The surface this antibody Fv covers is a patch of a SpoIIAA-like protein from Rufibacter radiotolerans, formed by helix and strand residues and a few loops. It mixes aromatic and aliphatic side chains with polar and charged ones. Nothing here has been tested at the bench: all structures and effects on binding are model predictions.

Target sequence: MTMQLVLPQVYFKSPNLVIRFDQERQFGTAMWKGHLSSTDLREGVLLCNHVVDTYSLTRWLGDNRQMKAFSPEDEQWIIETQLPLIIASPLRRMATLVSQDQAQVAAVEHMIERAEGLHHLALQDFHYEDAALQWLLQDF

Starting design: VH: EVQLVESGGGLIQPGGSLRLSCAASGFTLSNQPMSWVRQAPGKGLEWVSVIQGSGKTNYADSVKGRFTISRDNSKNTLYLQMSSLRAEDTAVYYCARILPPPQLYWGQGTMVTVSS VL: DIQMTQSPFTLSASVGDRVTITCRASQSTFLLLNWYQQKPGKAPKLLIYAADELASGVPSRFSGSESGTDFTLTISSLQPEDFATYYCQQYFGGTWTFGQGTKVEIK

Predicted starting complex, target first:
Amino acid sequence: MTMQLVLPQVYFKSPNLVIRFDQERQFGTAMWKGHLSSTDLREGVLLCNHVVDTYSLTRWLGDNRQMKAFSPEDEQWIIETQLPLIIASPLRRMATLVSQDQAQVAAVEHMIERAEGLHHLALQDFHYEDAALQWLLQDF
Amino acid sequence: EVQLVESGGGLIQPGGSLRLSCAASGFTLSNQPMSWVRQAPGKGLEWVSVIQGSGKTNYADSVKGRFTISRDNSKNTLYLQMSSLRAEDTAVYYCARILPPPQLYWGQGTMVTVSS
Amino acid sequence: DIQMTQSPFTLSASVGDRVTITCRASQSTFLLLNWYQQKPGKAPKLLIYAADELASGVPSRFSGSESGTDFTLTISSLQPEDFATYYCQQYFGGTWTFGQGTKVEIK
């Protein structure tokens, strides 16, 4: 359907990853596409953390709908490295638009399960962007 | 409109301490990413320090352990506390606001001279 | 660690010339590259952000581009007020890295 929200600022752009944000709404998005090498994936994940810290973002939408699965080694790296960074960040809500790639969906579900019961951070996956946005934009 | 005015520079002996101030006007400094950048006379630009919107800080290796970036939101002012100053710290020090996307909006600069 | 190598170090040109300045990153490209203009005794001024986006109030004769790890600032028709030193700057992971600068001198 209609993508109502295109955030005004570009933080990073490559063939496989576009990171956008809106400082006023404290909202960031990553749109992932295709298969990324280990290096590109890990650097992209760190760039997402950097924009969150730089602009004090509290809401995040990861759009994985066009993303292919990544290796179990990369999944483990994300859990061990990225997840602590997210926990220590200003983020309060993090939504994932699920991939059409079944292995990628399973990897994301494993990461959500490992994100311990966090008082200040909620993670959830969605099939549709409007539902994700409605959930993300709720008041804290 | 938006202004950044640095002050507190001057002549100081090696090993001394100095605090630079950056008065911000035209925007509220709290939760804004801010940076210090310096330029030695006749030389290029060198990044010194950042305070991110989250409050996390980072420093160039050349100043780590000697300089501290901070802010006072009630005074809308950014600070750079410098200690154990060396001759190579002689420079014009610029305060900068980090705009979205990340790019620097520069203040006027204040001169720090470290000499015996 | 990202190093920015800027060339040429000094450039002499006439009013009306097309001027090209290059900045090369030591690693894979991220589009968080900016260009600044600095005149003697003044603070730097933003010209280009995100590799190719023109900053507000900057004349359209300035443009930026990238290819791989190479970034280019172009002045399509040099004007007398364009005498300055130009710096590229990259932001990655909370770290800011500047090129060495290119001094543009008018003949």
């Amino acid at each position: 359907m209609t993508m109502q929200l295109v955030l005004p600022q570009v933080y990073f752009k490559s063939p496989n990853l576009v990171i956008r944000f809106d400082q006023e709404r404290q909202f960031g998005t990553a749109m992932w596409k295709g298969h990324l090498s280990s290096t590109d994936l890990r650097e992209g994940v760190l760039l997402c953390n950097h924009v969150v810290d730089t602009y004090s973002l509290t809401r995040w939408l990861g759009d994985n709908r066009q993303m292919k699965a990544f290796s179990p080694e990369d999944e483990q790296w994300i859990i061990e490295t990225q997840l602590p960074l997210i926990i220590a960040s200003p983020l309060r809500r993090m939504a994932t638009l699920v991939s059409q790639d079944q292995a990628q969906v399973a990897a994301v579900e494993h990461m959500i399960e490992r994100a311990e019961g966090l008082h200040h951070l909620a993670l959830q996956d969605f099939h549709y962007e409007d539902a994700a946005l409605q959930w993300l934009l709720q008041d804290f | 409109e938006v202004q950044l005015v640095e002050s507190g520079g001057g002549l100081i002996q090696p090993g001394g301490s100095l605090r630079l101030s950056c008065a911000a006007s035209g925007f509220t400094l709290s939760n804004q990413p801010m940076s210090w950048v310096r330029q030695a006379p006749g030389k290029g630009l060198e990044w010194v320090s950042v305070i991110q919107g989250s409050g996390k800080t980072n420093y160039a290796d050349s100043v780590k352990g000697r300089f501290t970036i901070s802010r006072d939101n009630s005074k809308n002012t950014l600070y750079l506390q410098m200690s154990s100053l060396r001759a190579e710290d002689t420079a014009v020090y610029y305060c900068a606001r980090i705009l979205p996307p990340p790019q620097l909006y520069w203040g006027q600069g204040t001169m720090v001279t470290v000499s015996s | 660690d990202i190093q920015m190598t800027q060339s040429p170090f000094t450039l002499s040109a006439s009013v009306g010339d097309r001027v090209t300045i290059t900045c090369r990153a030591s690693q894979s490209t991220f589009l968080l590259l900016n260009w600044y203009q600095q005149k003697p005794g003044k603070a730097p001024k933003l010209l280009i952000y995100a590799a190719d986006e023109l900053a507000s109030g900057v004349p359209s004769r300035f443009s930026g581009s990238e290819s791989g790890t190479d970034f280019t600032l172009t002045i399509s028709s040099l004007q007398p007020e364009d005498f300055a030193t130009y710096y590229c700057q990259q932001y990655f992971g909370g770290t800011w890295t500047f090129g060495q600068g290119t001094k543009v001198e008018i003949k």

Binder residues carry H: (heavy chain) or L: (light chain) and are numbered sequentially along each chain. Unprefixed residues belong to the target. Each step is compared with the working design, the best one so far.

Step 1. Can L:L32V be regarded as beneficial for engaging the target?

Result: Yes, it is predicted to be beneficial, and it enters the working design. In CDR-L1, valine only grazes Y11 and F12, as leucine did. The gains lie elsewhere: H:Q52 hydrogen-bonds to T54, L:F30 meets G44, and L:E53 forms a salt bridge with K13. The shorter side chain may let the Fv settle more snugly.

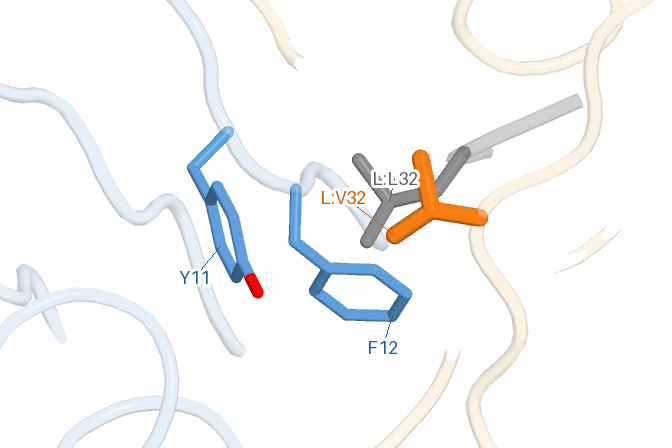
L:L32V beside Y11 and F12, with the old side chain gray, the new one orange and target residues blue. Dashes in these pictures mark polar contacts in a single prediction; only those that persist from model to model count as bonds in the text.

Step 2. Evaluate H:S54N + L:F92Y + L:G93F: better binder, worse binder, or equivalent?

Result: A worse binder in the model, so the set is discarded. In CDR-H2, H:N54 gives up P90 and part of serine's hydrogen bonding to D53. In CDR-L3, L:Y92 trades contact with L46 and L47 for a hydrogen bond to E43, while L:F93 spreads over E43, L46, L47 and H50. Backbone hydrogen bonds from H:G53 to D53 and H:L99 to Y55 also vanish. No single mutation can be blamed.

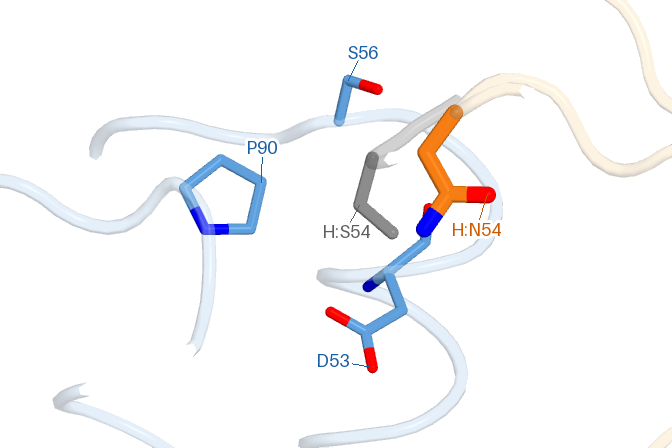
H:S54N with D53, S56 and P90.

Step 3. What is the effect of H:P33E on binding?

Result: Negative, and strongly so by prediction. The CDR-H1 proline rests against T54 and Y55; with glutamate, the model finds no reliable placement for the binder. A carboxylate is probably costly to bury where a compact nonpolar ring fits. Proline stays.

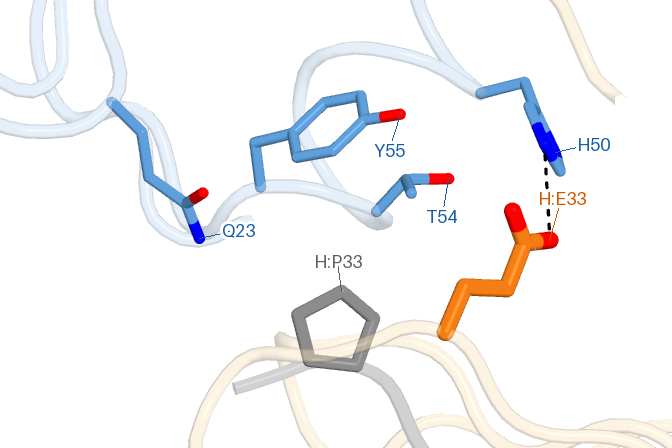
H:P33E with Q23, H50, T54 and Y55.

Step 4. Would the H:P100H variant bind more weakly than the working design, or more strongly?

Result: Probably neither; the predictions are roughly equal, and proline stays. This CDR-H3 residue lies against Q9, F21, Q23 and Y55. Histidine leaves Q23, reaches Y11 and makes hydrogen bonds to Q9, V10 and Y55. However, the bonds from H:Q32 to Q23 and H:L99 to Y55 are lost, so gains and losses may cancel.

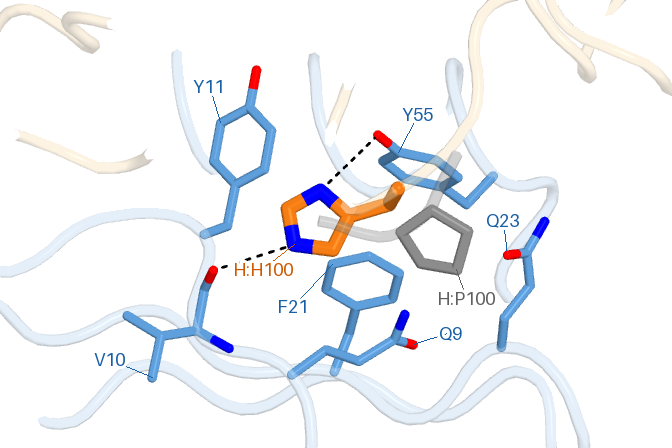
H:P100H with Q9, V10, Y11, F21, Q23 and Y55.

Step 5. Is L:E53N worth making?

Result: Probably not; binding is predicted to fall. The CDR-L2 glutamate forms a salt bridge with K13, whereas the shorter, neutral asparagine finds no lasting partner. Losing that charge pair is the likely cost, and glutamate stays.

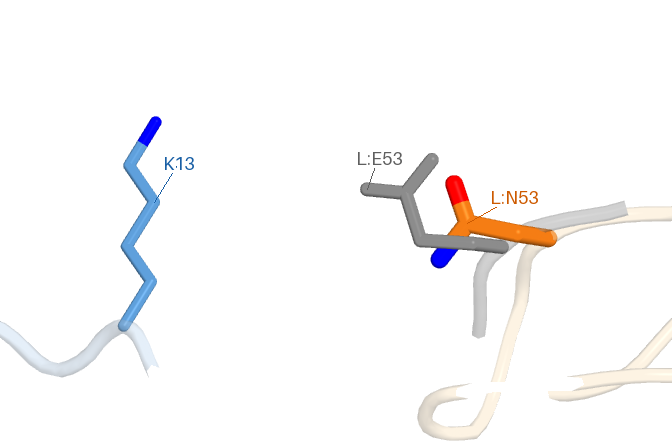
L:E53N and K13.

Step 6. Would dropping H:P100I from the panel mean missing a better binder?

Result: No, drop it; predicted binding declines sharply. Proline's seat on Q9, F21, Q23 and Y55 gives way to a complex that cannot be modelled reliably. Since histidine is tolerated, size alone seems an unlikely cause. Isoleucine's branching next to the backbone may suit this loop poorly.

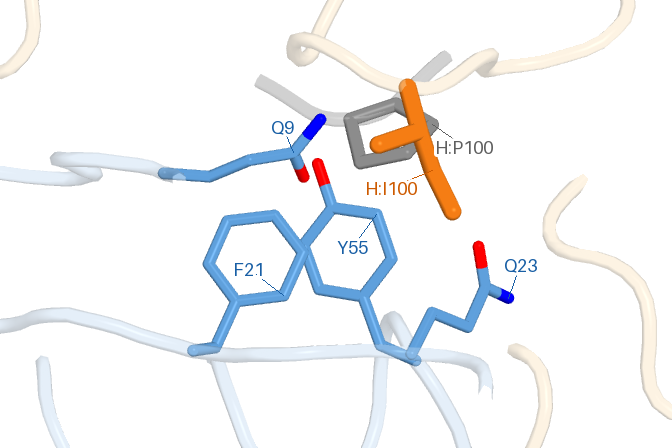
H:P100I with Q9, F21, Q23 and Y55.

Step 7. Can H:Q52L + H:P102D + L:T29K be regarded as beneficial?

Result: Yes, the model finds the set beneficial, and all three are carried forward. H:L52 in CDR-H2 gives up a hydrogen bond to T54 but still lies against D53 and T54, and now reaches H50. H:D102 in CDR-H3 keeps proline's contact with Y11 and adds a hydrogen bond to Y55. In CDR-L1, L:K29 turns a hydrogen bond with E43 into a salt bridge. Each is plausibly helpful, but their shares cannot be separated.

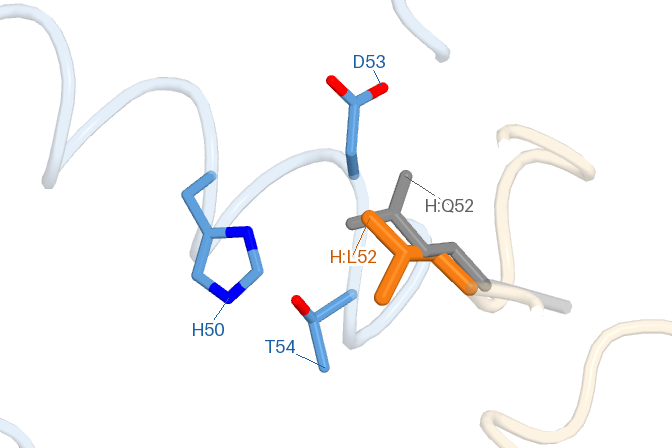
H:Q52L with H50, D53 and T54.

Step 8. Evaluate L:Y49W: better, worse, or equivalent?

Result: Equivalent, as predicted binding goes, so tyrosine stays. This framework residue touches V10, while tryptophan holds no persistent contact. The V10 contact apparently contributes little.

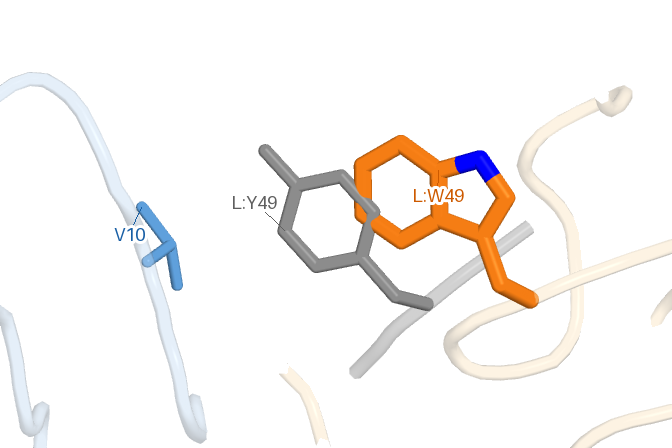
L:Y49W and V10.

Step 9. What does H:P100Q do to binding?

Result: Neutral, in the model, and it is not adopted. Proline now touches Q23; glutamine lies against Q9 and F21 instead, and H:D102 loses its hydrogen bond to Y55. Like histidine, it seems to exchange one set of contacts for another of similar value.

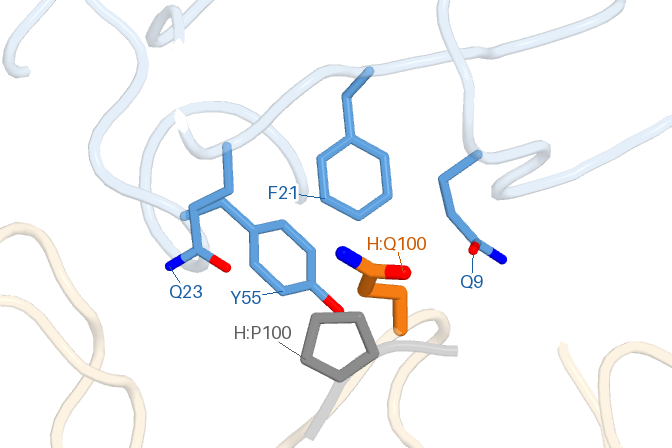
H:P100Q with Q9, F21, Q23 and Y55, the old binder laid onto the new pose.

Step 10. Would the L:D52W variant bind more weakly or more strongly?

Result: Probably neither; predicted binding is about equal, and aspartate stays. Tryptophan removes this CDR-L2 residue's salt bridge with K13 and offers no stable replacement. The contacts do not explain why this loss is tolerated when the one in step 5 is not.

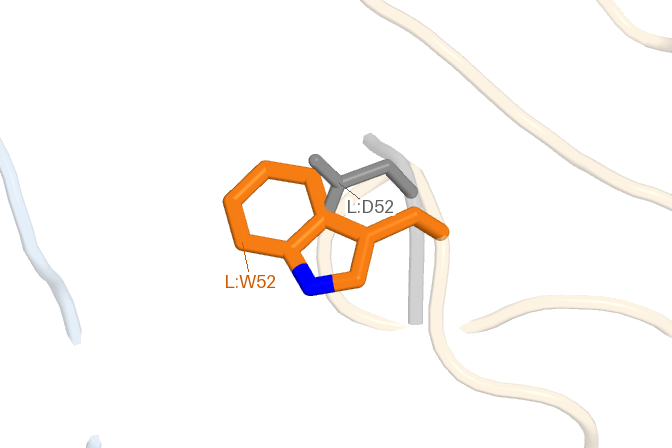
L:D52W, the old binder laid onto the new pose, with no target residue near enough to draw.

Step 11. Is H:G53I worth making?

Result: No; a steep fall in binding is predicted, so glycine stays. Its backbone in CDR-H2 hydrogen-bonds with D53, T54 and S56. Isoleucine touches Y55 and S56 but loses those bonds. Having no side chain probably lets the loop approach closely enough to pair backbone with backbone.

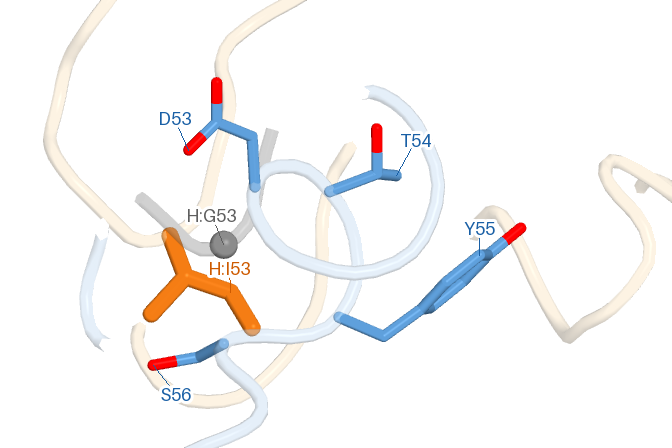
H:G53I with D53, T54, Y55 and S56.

Step 12. Would leaving out H:D102W mean missing a better binder?

Result: No, leave it out; modelled binding is much weaker. Aspartate touches Y11 and hydrogen-bonds to Y55. Tryptophan keeps a backbone bond to Y55 and lies against L47, H50, V51 and T54, but L:V32 loses Y11, and L:Y91 loses L47 and its hydrogen bond to H50. The bulky ring appears to crowd out the light chain.

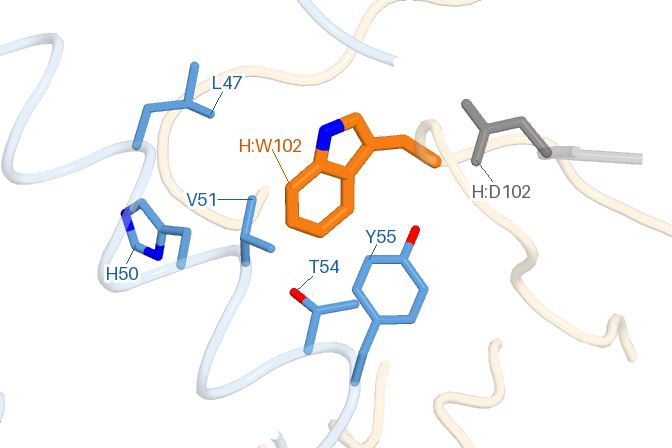
H:D102W with L47, H50, V51, T54 and Y55, the old binder laid onto the new pose.

Step 13. Can H:P100H be regarded as beneficial in the current working design?

Result: No, it is predicted to be inconsequential, and proline stays. Histidine replaces the Q23 contact with a hydrogen bond to Q9 and packing against Q9, F21 and Y55, while H:D102 loses its bond to Y55. Again the exchange looks even.

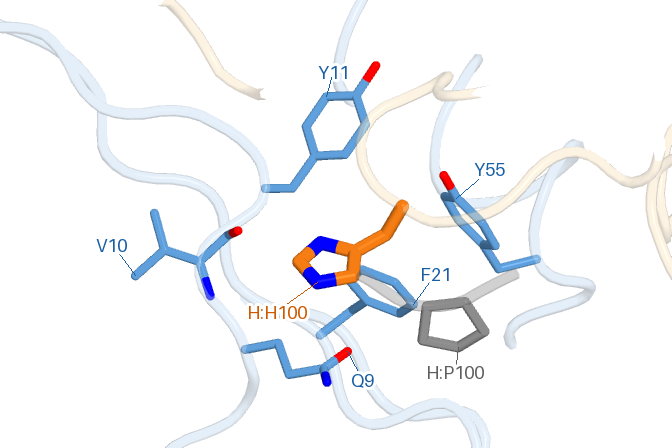
H:P100H with Q9, V10, Y11, F21 and Y55, the old binder laid onto the new pose.

Step 14. Evaluate L:G93F alone: better, worse, or equivalent?

Result: A better binder by prediction, and it joins the working design. Glycine makes no lasting contact, whereas phenylalanine covers E43 and L46, probably shielding exposed nonpolar surface on the helix. The setback in step 2 may therefore have come from its companion mutations, although the working design has also changed since.

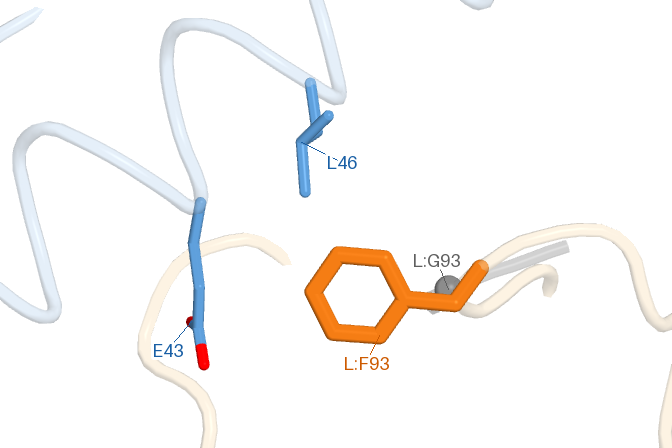
L:G93F with E43 and L46.

Step 15. What is the effect of H:N31G + H:S54N + H:N58K?

Result: Negative, the model predicts, and none is kept. H:G31 in CDR-H1 loses a faint touch on S56, and position H:58 in CDR-H2 has no regular partner before or after. H:N54 preserves serine's contacts with D53 and P90 this time, while H:P100 slips off Q9. These small shifts do not clearly explain the decline.

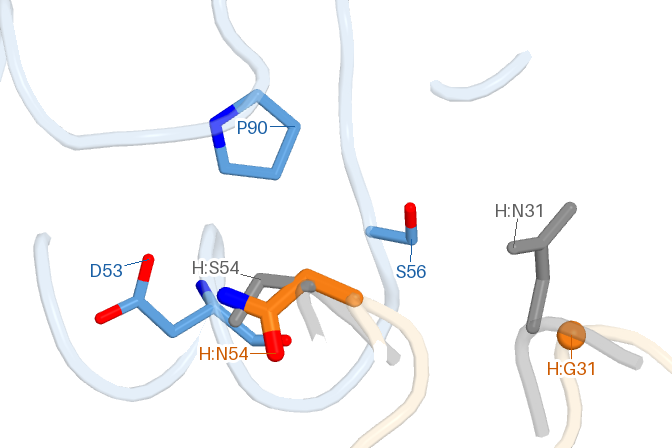
H:S54N and H:N31G with D53, S56 and P90.

Step 16. Would the H:S54G variant bind more weakly or more strongly?

Result: Much more weakly, according to the prediction, so serine stays. Glycine retains the backbone pairing with D53 but loses the additional hydrogen bond to it and the packing against D53 and P90. H:P100 also leaves Q9. The serine side chain seems to matter, and glycine may loosen the loop too.

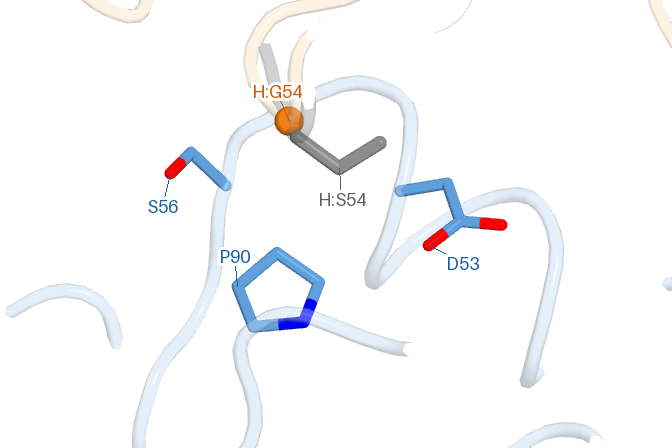
H:S54G with D53, S56 and P90.

Step 17. Is H:P33E + L:F30I + L:Y91W worth making?

Result: No; binding is predicted to fall steeply, and the set is discarded. The variant cannot be placed reliably on the target. It alters H:P33 on T54 and Y55, L:F30 across F12, L17, D40, E43 and G44, and L:Y91 at H50. H:P33E alone has a similar effect in step 3, so the other two cannot be judged.

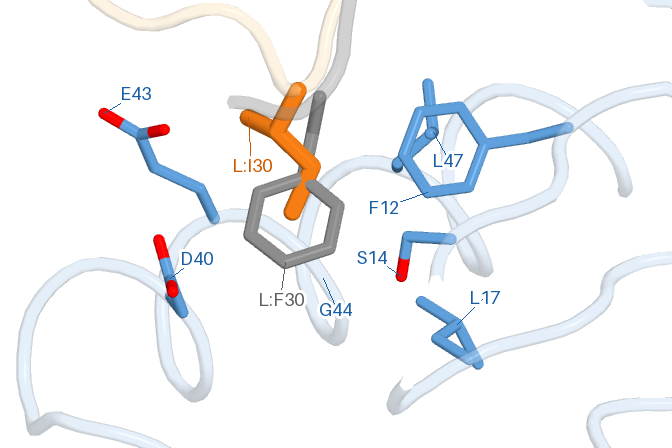
L:F30I with F12, S14, L17, D40, E43, G44 and L47.

The best design overall carries H:Q52L + H:P102D + L:T29K + L:L32V + L:G93F. It is predicted to bind far better than the start, with a confidently modelled interface.

Final design: VH: EVQLVESGGGLIQPGGSLRLSCAASGFTLSNQPMSWVRQAPGKGLEWVSVILGSGKTNYADSVKGRFTISRDNSKNTLYLQMSSLRAEDTAVYYCARILPPDQLYWGQGTMVTVSS VL: DIQMTQSPFTLSASVGDRVTITCRASQSKFLVLNWYQQKPGKAPKLLIYAADELASGVPSRFSGSESGTDFTLTISSLQPEDFATYYCQQYFFGTWTFGQGTKVEIK

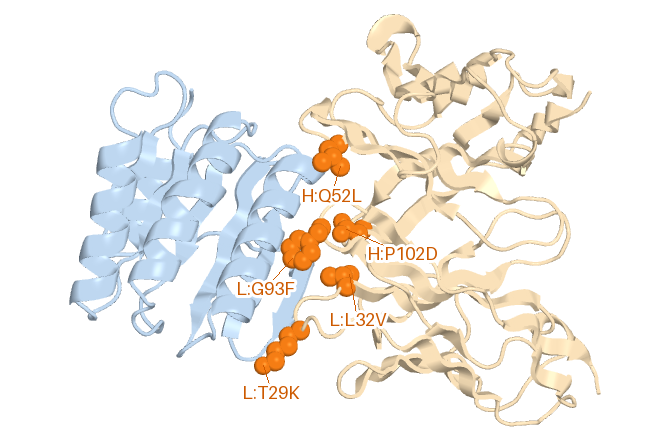
The final complex, with the target pale blue, the binder pale orange and side chains that differ from the start as orange spheres.

The predictions favor a close fit along D53, T54 and Y55: compact proline at H:33, glycine at H:53 for backbone pairing, and serine at H:54 to bond with D53. Nearby, H:L52 adds packing and H:K56 a salt bridge to D53. At H:102 they favor aspartate over tryptophan; in the final complex it hydrogen-bonds to Y11, H50 and Y55. H:100 accepts proline, histidine or glutamine.

On the light chain, they favor small, nonpolar valine at L:32 beside Y11 and F12, phenylalanine at L:93 over E43 and L46, and glutamate at L:53, which can pair with K13. L:F30, L:Y91 and L:K29, the last now paired with D40, also line the interface, though none is tested alone.

The predictions argue against glutamate at H:33, isoleucine at H:53 or H:100, glycine at H:54, tryptophan at H:102 and asparagine at L:53. Extra bulk seems to pay where it covers free surface without displacing existing contacts.